User: An arginine on a helix of arsenate reductase from Azospirillaceae hydrogen-bonds to both the backbone and side chains of a 63-residue minibinder.

Target: MAKTYRVLFLCQFNSARSIMAEAVMRHWGGTRFEVFSAGPEPLPECNPIALDLLTKARIPTDGLHPKSWHEFAGPDTMPMDFIFHACDMSARTDAPTWPGNPVIAHWGFPDPQGFVGSEVERRALFNLLFGMIERRVRIFCSLPEHRLERMTTEGLAALHSHSGERWAEAG

Starting binder: NSEEEEEEEKMKALIAKLDGMSTDDIIALLKAAFESDSEEGLFILKTIAIYALYGPDYFLLRR

Co-folded model of the target and the binder:
Amino acid sequence: MAKTYRVLFLCQFNSARSIMAEAVMRHWGGTRFEVFSAGPEPLPECNPIALDLLTKARIPTDGLHPKSWHEFAGPDTMPMDFIFHACDMSARTDAPTWPGNPVIAHWGFPDPQGFVGSEVERRALFNLLFGMIERRVRIFCSLPEHRLERMTTEGLAALHSHSGERWAEAG
Amino acid sequence: NSEEEEEEEKMKALIAKLDGMSTDDIIALLKAAFESDSEEGLFILKTIAIYALYGPDYFLLRR
């Protein structure tokens, strides 16, 4: 039974890393994934370098905007299957209670906001971040559907156990 | 136990190899492992899934 997996990328400002991850996964994942991004302290606009890199990579940017993570935690929201932390927010204690039982993973990409240097160097850092994000997203999106389904039903423990069962046949 | 330690060492070695591979080659390996329908293929797929979620530092982050 084919599923569309719902994926939420989080970072503090929802302007660069989570925006790039959302766009990249929407592009590479096609109809297998329904992708969103959010953050606790959304900025007014997406980062212009992030948008420029997406455009240069021919990845659609329509509809990308920073938004509050509360939009995905309300009682009438559909649950996420996966929630990825695109930045380190481990010090925060104010995360919403997410509906359902999403698989939560921490990708923790470097924060470009602390960079000090020329515009050329800043753009090179963003390009490196984009490549890191694209690599992780493309590999994840290539996982077979049965594997993704086991993660959502059994959680991350399924990644660490070995049953000897064939991947195409659920146990 | 020694079986768990042996599996961890195999996985560490594979993650190191994955980290040196191109994204396209990892995806090709993933597809081949899935299509093989073998215990070795299942181990490779499990390792790639861990690599996809946690990156090359999975074992370093755990200790």
């Amino acid at each position: 039974m084919a599923k569309t997996y719902r994926v939420l990328f989080l970072c503090q400002f929802n302007s660069a890393r989570s925006i790039m991850a959302e766009a990249v996964m929407r592009h590479w994942g096609g109809t297998r994934f329904e992708v969103f991004s959010a953050g606790p302290e959304p900025l007014p606009e997406c980062n212009p370098i992030a948008l420029d890199l997406l455009t240069k990579a021919r990845i659609p940017t329509d509809g990308l905007h920073p938004k509050s993570w509360h939009e995905f935690a309300g009682p009438d929201t559909m649950p996420m299957d996966f929630i990825f932390h695109a930045c380190d927010m481990s010090a925060r204690t104010d995360a919403p209670t997410w509906p359902g039982n999403p698989v939560i993973a921490h990708w923790g990409f470097p924060d470009p906001q602390g960079f000090v240097g020329s515009e050329v160097e800043r753009r090179a850092l963003f390009n490196l971040l984009f490549g890191m994000i694209e690599r992780r997203v493309r590999i994840f999106c290539s996982l077979p559907e049965h594997r993704l389904e086991r993660m959502t039903t059994e959680g991350l423990a399924a990644l660490h156990s070995h049953s000897g069962e064939r991947w195409a046949e659920a146990g | 136990n020694s079986e768990e330690e042996e599996e961890e060492e195999k996985m560490k070695a594979l993650i190191a190899k994955l980290d040196g591979m191109s994204t396209d080659d990892i995806i090709a390996l993933l597809k081949a492992a899935f299509e093989s329908d073998s215990e070795e293929g299942l181990f490779i797929l499990k390792t790639i899934a861990i690599y996809a979620l946690y990156g090359p530092d999975y074992f370093l982050l755990r200790r």

How does each candidate compare with the reference, the best design so far?

Expert: Every structure and binding effect here is inferred by computation, not observed. That arginine is target Arg135. Mutated residues are always the binder's, and the partners they touch are the target's.

User: What about Asp37 to Trp, at a loop position without lasting target contact?

Expert: It is expected to hurt greatly, leaving no reliable binding arrangement. Lost contacts cannot explain that; perhaps the loop needs a small, polar residue.

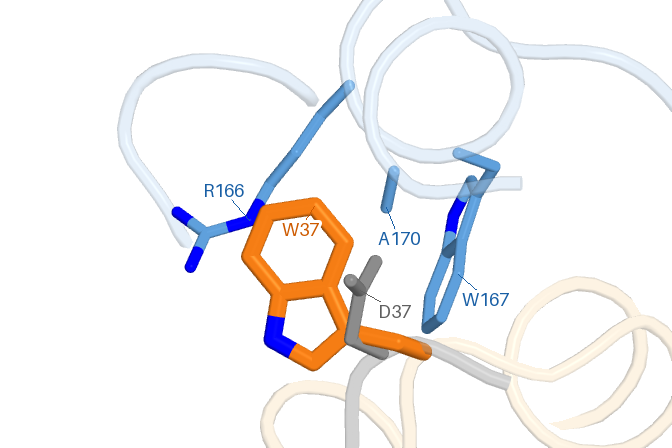
Asp37 (gray) to Trp (orange) is shown with target Arg166, Trp167 and Ala170 (blue). Each close-up shows one of several predicted models, with close polar atoms joined by dashes; the description keeps to bonds found in a majority of the models.

User: Binder Leu53 nestles against Phe84, Ala105, Phe140 and Met151, with backbone hydrogen bonds to Trp107 and Arg136. What of Leu53 to Glu?

Expert: The predicted effect is strongly negative. The binder cannot be placed with confidence, probably because burying a carboxylate in this hydrophobic pocket is costly.

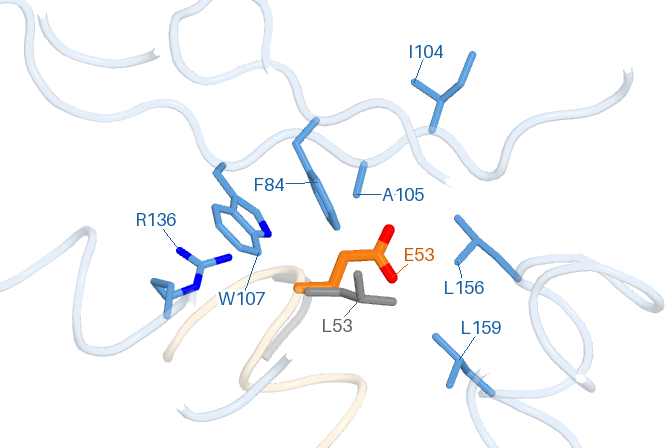
Leu53 to Glu is overlaid on the reference pose, with target Phe84, Ala105 and Trp107.

User: And Leu18 to Gln, in the first helix, where the backbone bonds to Arg135?

Expert: That candidate comes out far behind in the prediction, without a settled pose. Glutamine has the same backbone, so leucine's side chain may support the binder's own fold.

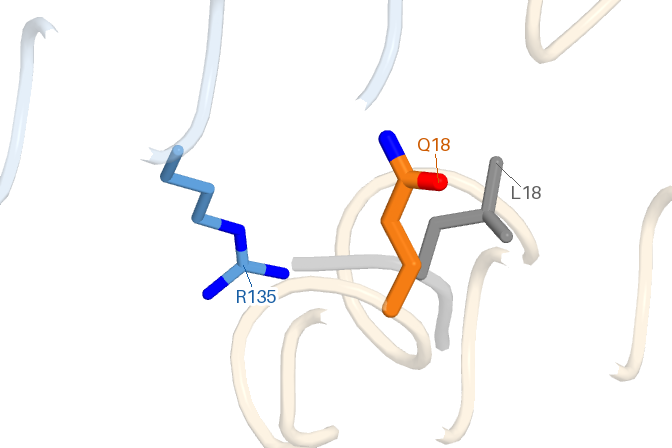
Leu18 to Gln appears beside target Arg135.

User: Ile27, in the binder's second helix, rests on Arg138 and Ser142. How does Ile27 to Glu fare?

Expert: It is predicted to be neutral. The binder docks differently, with glutamate touching Met132 and forming a salt bridge to Arg136, which may offset the lost packing. The reference stands.

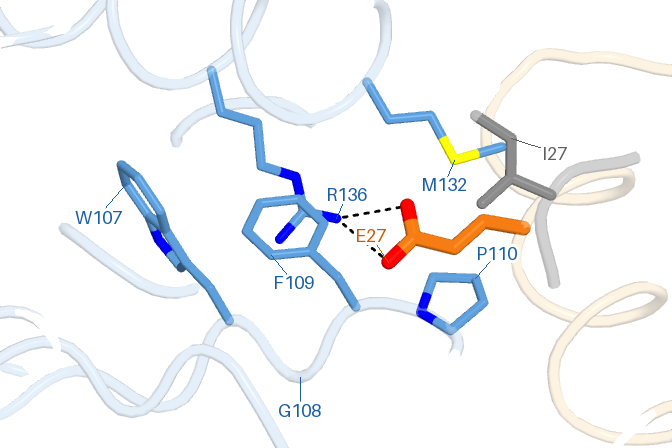
Ile27 to Glu is overlaid in the new pose, with target Met132 and Arg136.

User: What does Asp24 to Tyr do, given aspartate's salt bridge with Arg138?

Expert: It is expected to reduce affinity sharply. No dependable pose emerges, plausibly because bulky, uncharged tyrosine cannot replace that charge pairing.

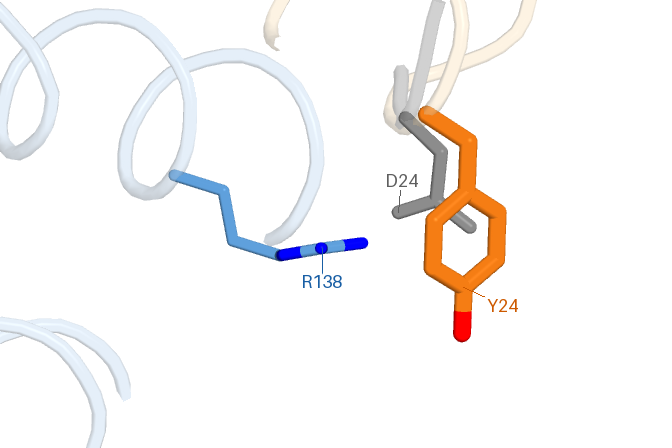
Asp24 to Tyr is overlaid on the reference pose beside target Arg138.

User: Glu39, in the binder's third helix, has no consistent partner. What about Glu39 to Pro?

Expert: The prediction is essentially unchanged, so glutamate stays. Proline also lacks a partner, although binder Arg62 now reaches target His160.

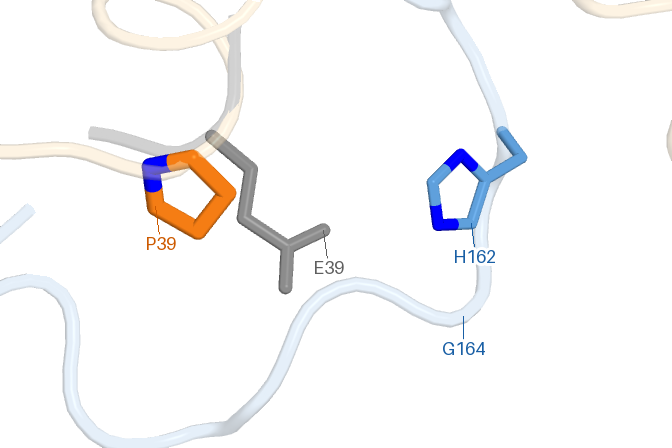
Glu39 to Pro is drawn with target His162 and Gly164.

User: And Leu42 to Tyr, another position without regular target contact?

Expert: It comes out level in the prediction and is not kept. Tyrosine only grazes Trp167, probably too lightly to matter.

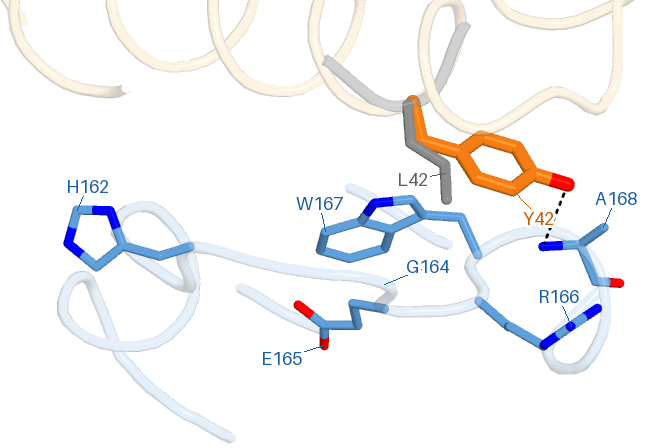
Leu42 to Tyr appears with target His162, Arg166 and Trp167.

User: Binder Tyr54 just brushes Arg136 and Leu156. What follows from Tyr54 to Phe?

Expert: The mutation is expected to help, and this candidate becomes the reference. Phenylalanine settles against Leu156; without the hydroxyl, the ring likely suits that nonpolar surface better.

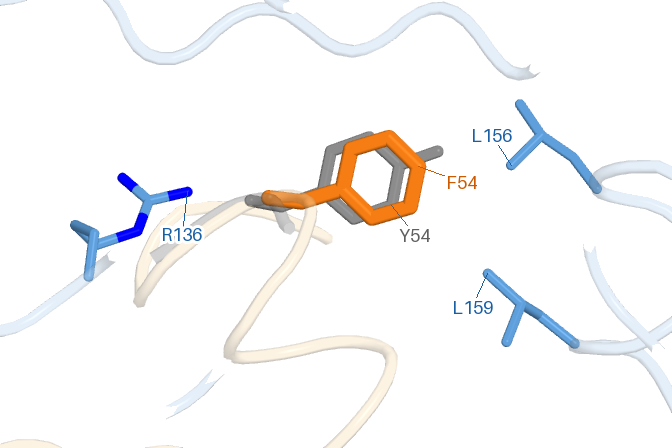
Tyr54 to Phe is shown with target Arg136, Leu156 and Leu159.

User: What about Ile27 to Leu, at the contact with Arg138 and Ser142?

Expert: The predicted effect is negative. Leucine keeps Arg138 but trades Ser142 for Ile139, while binder Lys46 loses target Leu159 and His160. The different branching may shift how the helices sit.

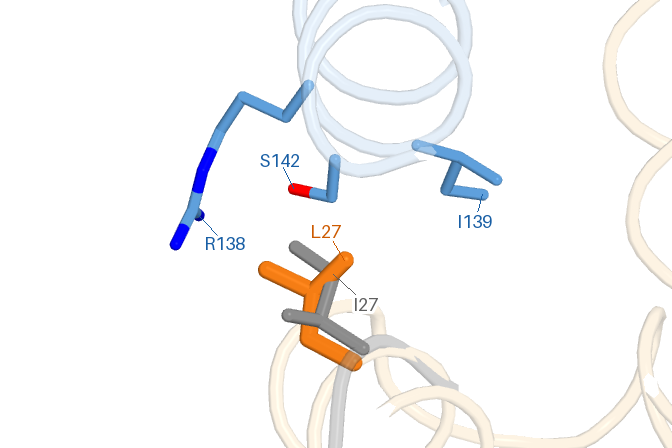
Ile27 to Leu appears with target Arg138, Ile139 and Ser142.

User: Binder Ala49 lies against Leu143 and Arg147. How does Ala49 to Arg compare?

Expert: It is predicted to be highly deleterious, with no convincing docking. A long, positive side chain probably crowds this spot and repels target Arg147.

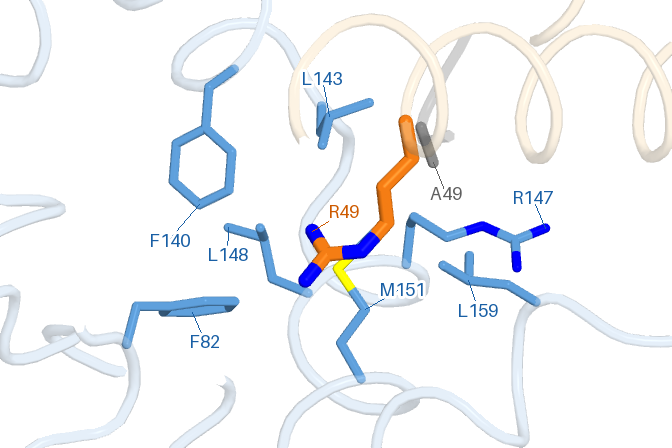
Ala49 to Arg is overlaid on the reference pose, with target Leu143, Arg147 and Met151.

User: And Leu18 to Arg, at the backbone bond to Arg135?

Expert: This is expected to hurt badly, and the binder's placement becomes uncertain. Repulsion may contribute, but uncharged glutamine fares similarly, suggesting that losing leucine's hydrophobic packing is the shared cause.

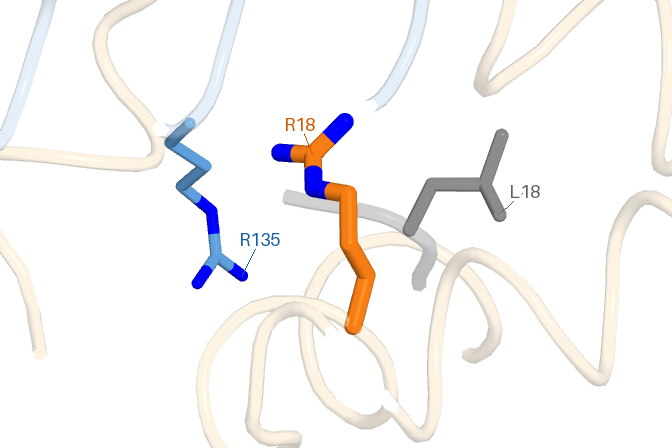
Leu18 to Arg is drawn beside target Arg135.

User: Binder Tyr51 hydrogen-bonds to Arg135 and leans on Ile139. What of Tyr51 to Glu?

Expert: It falls far behind in the prediction. Glutamate loses those contacts and merely skims Arg136. An attractive charge apparently cannot replace the ring's reach and nonpolar surface.

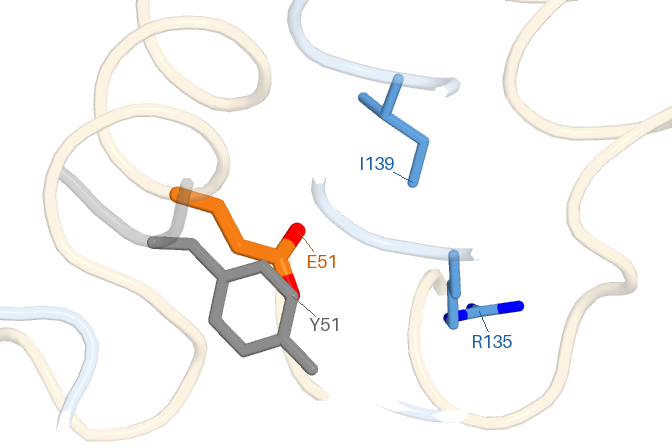
Tyr51 to Glu is shown with target Arg135 and Ile139.

User: Binder Thr23 hydrogen-bonds to Arg135 and fits against it and Arg138. What about Thr23 to Gln?

Expert: The mutation is expected to reduce affinity greatly. No clear pose remains; glutamine may be too long to bond from the same snug position.

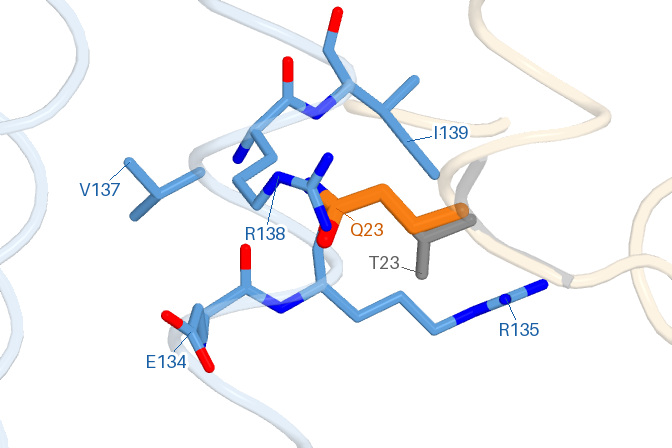
Thr23 to Gln is overlaid on the reference pose, with target Arg135 and Arg138.

User: How about Leu45 to Phe, where leucine touches Pro144?

Expert: The predicted effect is positive, giving a new reference. The ring spans Leu143, Pro144, Arg147 and Leu159, probably filling space that leucine leaves open. Binder Ala49 gains target Leu159, and binder Leu53 swaps its backbone bond from Trp107 to His106, though binder Lys46 loses packing with His160 and binder Ala52 its bond to Arg136.

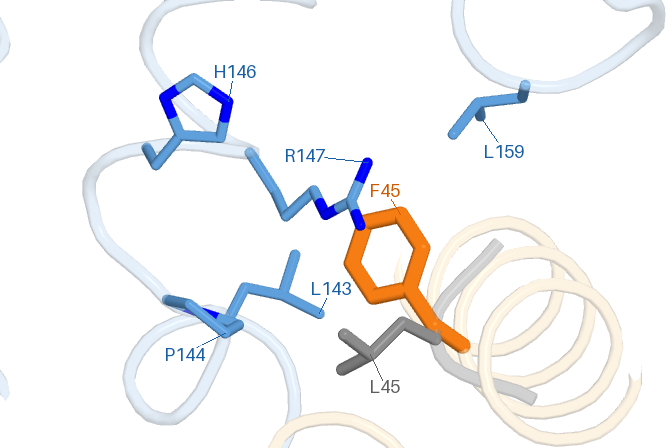
Leu45 to Phe appears with target Leu143, Pro144, Arg147 and Leu159.

User: Binder Phe34 also touches Pro144. What does Phe34 to Asp do?

Expert: It is expected to enhance affinity and is carried forward. Aspartate keeps Pro144, hydrogen-bonds to His146 and forms a salt bridge with Arg147, so it likely complements this polar edge better than a ring does. Elsewhere, binder Leu53 gains Met151 while binder Phe45 releases Pro144.

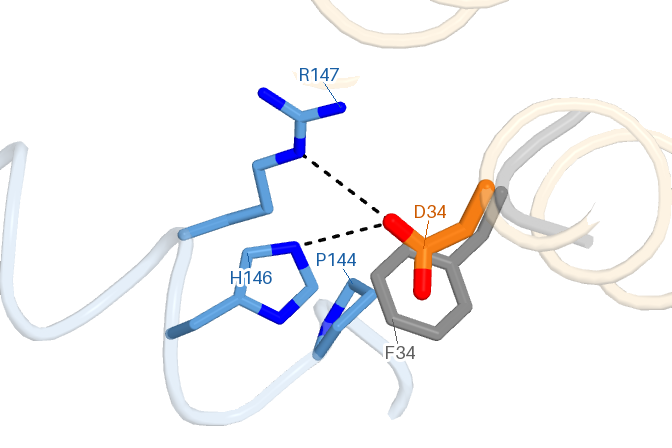
Phe34 to Asp is shown with target Pro144, His146 and Arg147.

User: What about Leu53 to Ile? Leucine now contacts Phe84, Ala105, Phe140 and Met151, and pairs backbones with His106.

Expert: The candidate is predicted to be neutral, so leucine stays. The pose shifts: isoleucine meets Phe140 and Leu156, with backbone bonds to Trp107 and Arg136, while several binder residues leave target Leu159. Unlike glutamate, another hydrophobic residue seems able to find compensating contacts.

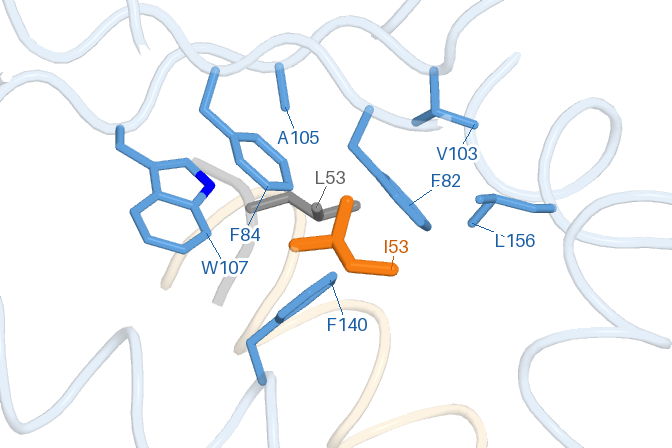
Leu53 to Ile appears with target Phe84, Trp107, Phe140 and Leu156.

User: And Ile26 to Val, against Ile139?

Expert: It is expected neither to help nor to hurt, and the reference holds. Valine still reaches Ile139, suggesting that the extra carbon is dispensable.

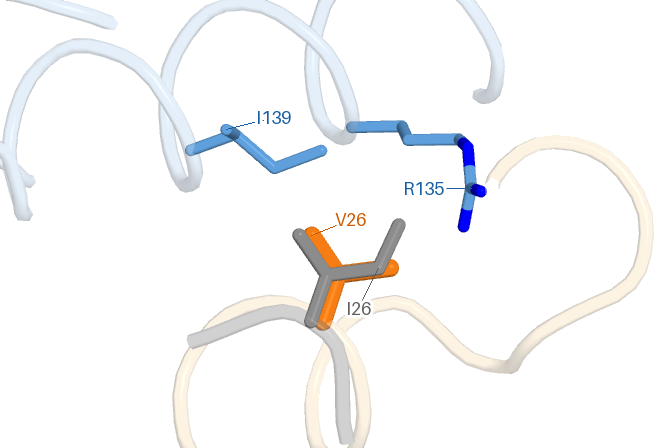
Ile26 to Val is drawn with target Arg135 and Ile139.

User: Binder Phe45 covers Leu143, Arg147 and Leu159. What of Phe45 to Tyr?

Expert: The predicted effect is negligible, and phenylalanine remains. Tyrosine keeps the same partners, though binder Leu53 loses Met151. The ring appears to be what counts.

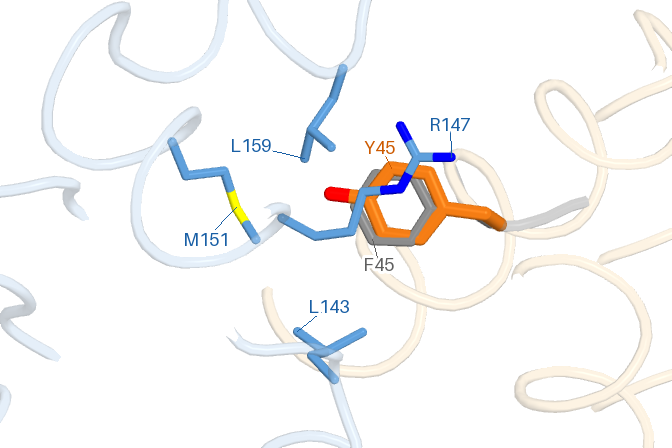
Phe45 to Tyr is shown with target Leu143, Arg147, Met151 and Leu159.

User: How does Lys10 to Arg fare, where lysine has no persistent target contact?

Expert: It comes out about even in the prediction and is not adopted. Arginine finds no lasting partner either, although binder Glu4 now touches target His162.

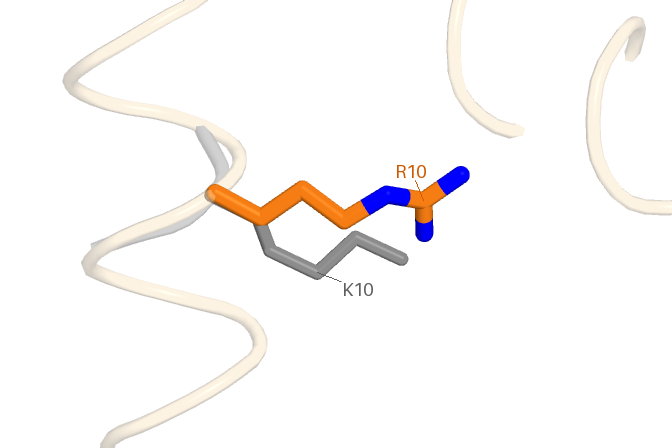
Lys10 to Arg is shown with no target residue close enough to draw.

User: Which design is best overall?

Expert: The one combining Tyr54 to Phe, Leu45 to Phe and Phe34 to Asp. It comes out far ahead of the start in the prediction, with a confidently modelled interface.

Final binder: NSEEEEEEEKMKALIAKLDGMSTDDIIALLKAADESDSEEGLFIFKTIAIYALFGPDYFLLRR

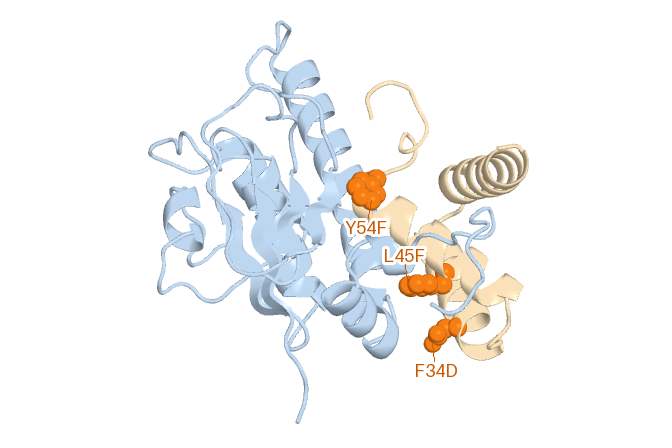
The final complex shows the target in pale blue and the binder in pale orange, with mutated side chains as orange spheres.

User: What does this target want from a binder?

Expert: The predictions favor a hydrophobic center with well-placed polar partners around it. On the binder's third helix, that means an aromatic ring at 45 against target Leu143 and Leu159, a small residue at 49, leucine or isoleucine at 53 by target Phe140, and phenylalanine at 54 on target Leu156.

At the rim, they favor binder Asp24 and Asp34 opposite target Arg138 and Arg147, respectively. Target Arg135 is held by binder Thr23, Tyr51 and the backbones of Leu18 and Met21. Binder position 26 accepts isoleucine or valine, while 27 prefers isoleucine to leucine.

They argue against glutamate at 53, arginine at 49, polar replacements for binder Leu18, and the bulkier residues tried at 23, 24 and 37. Even among so many target arginines, negative charge needs the appropriate position: it is expected to help at 34 but to hurt greatly at 51.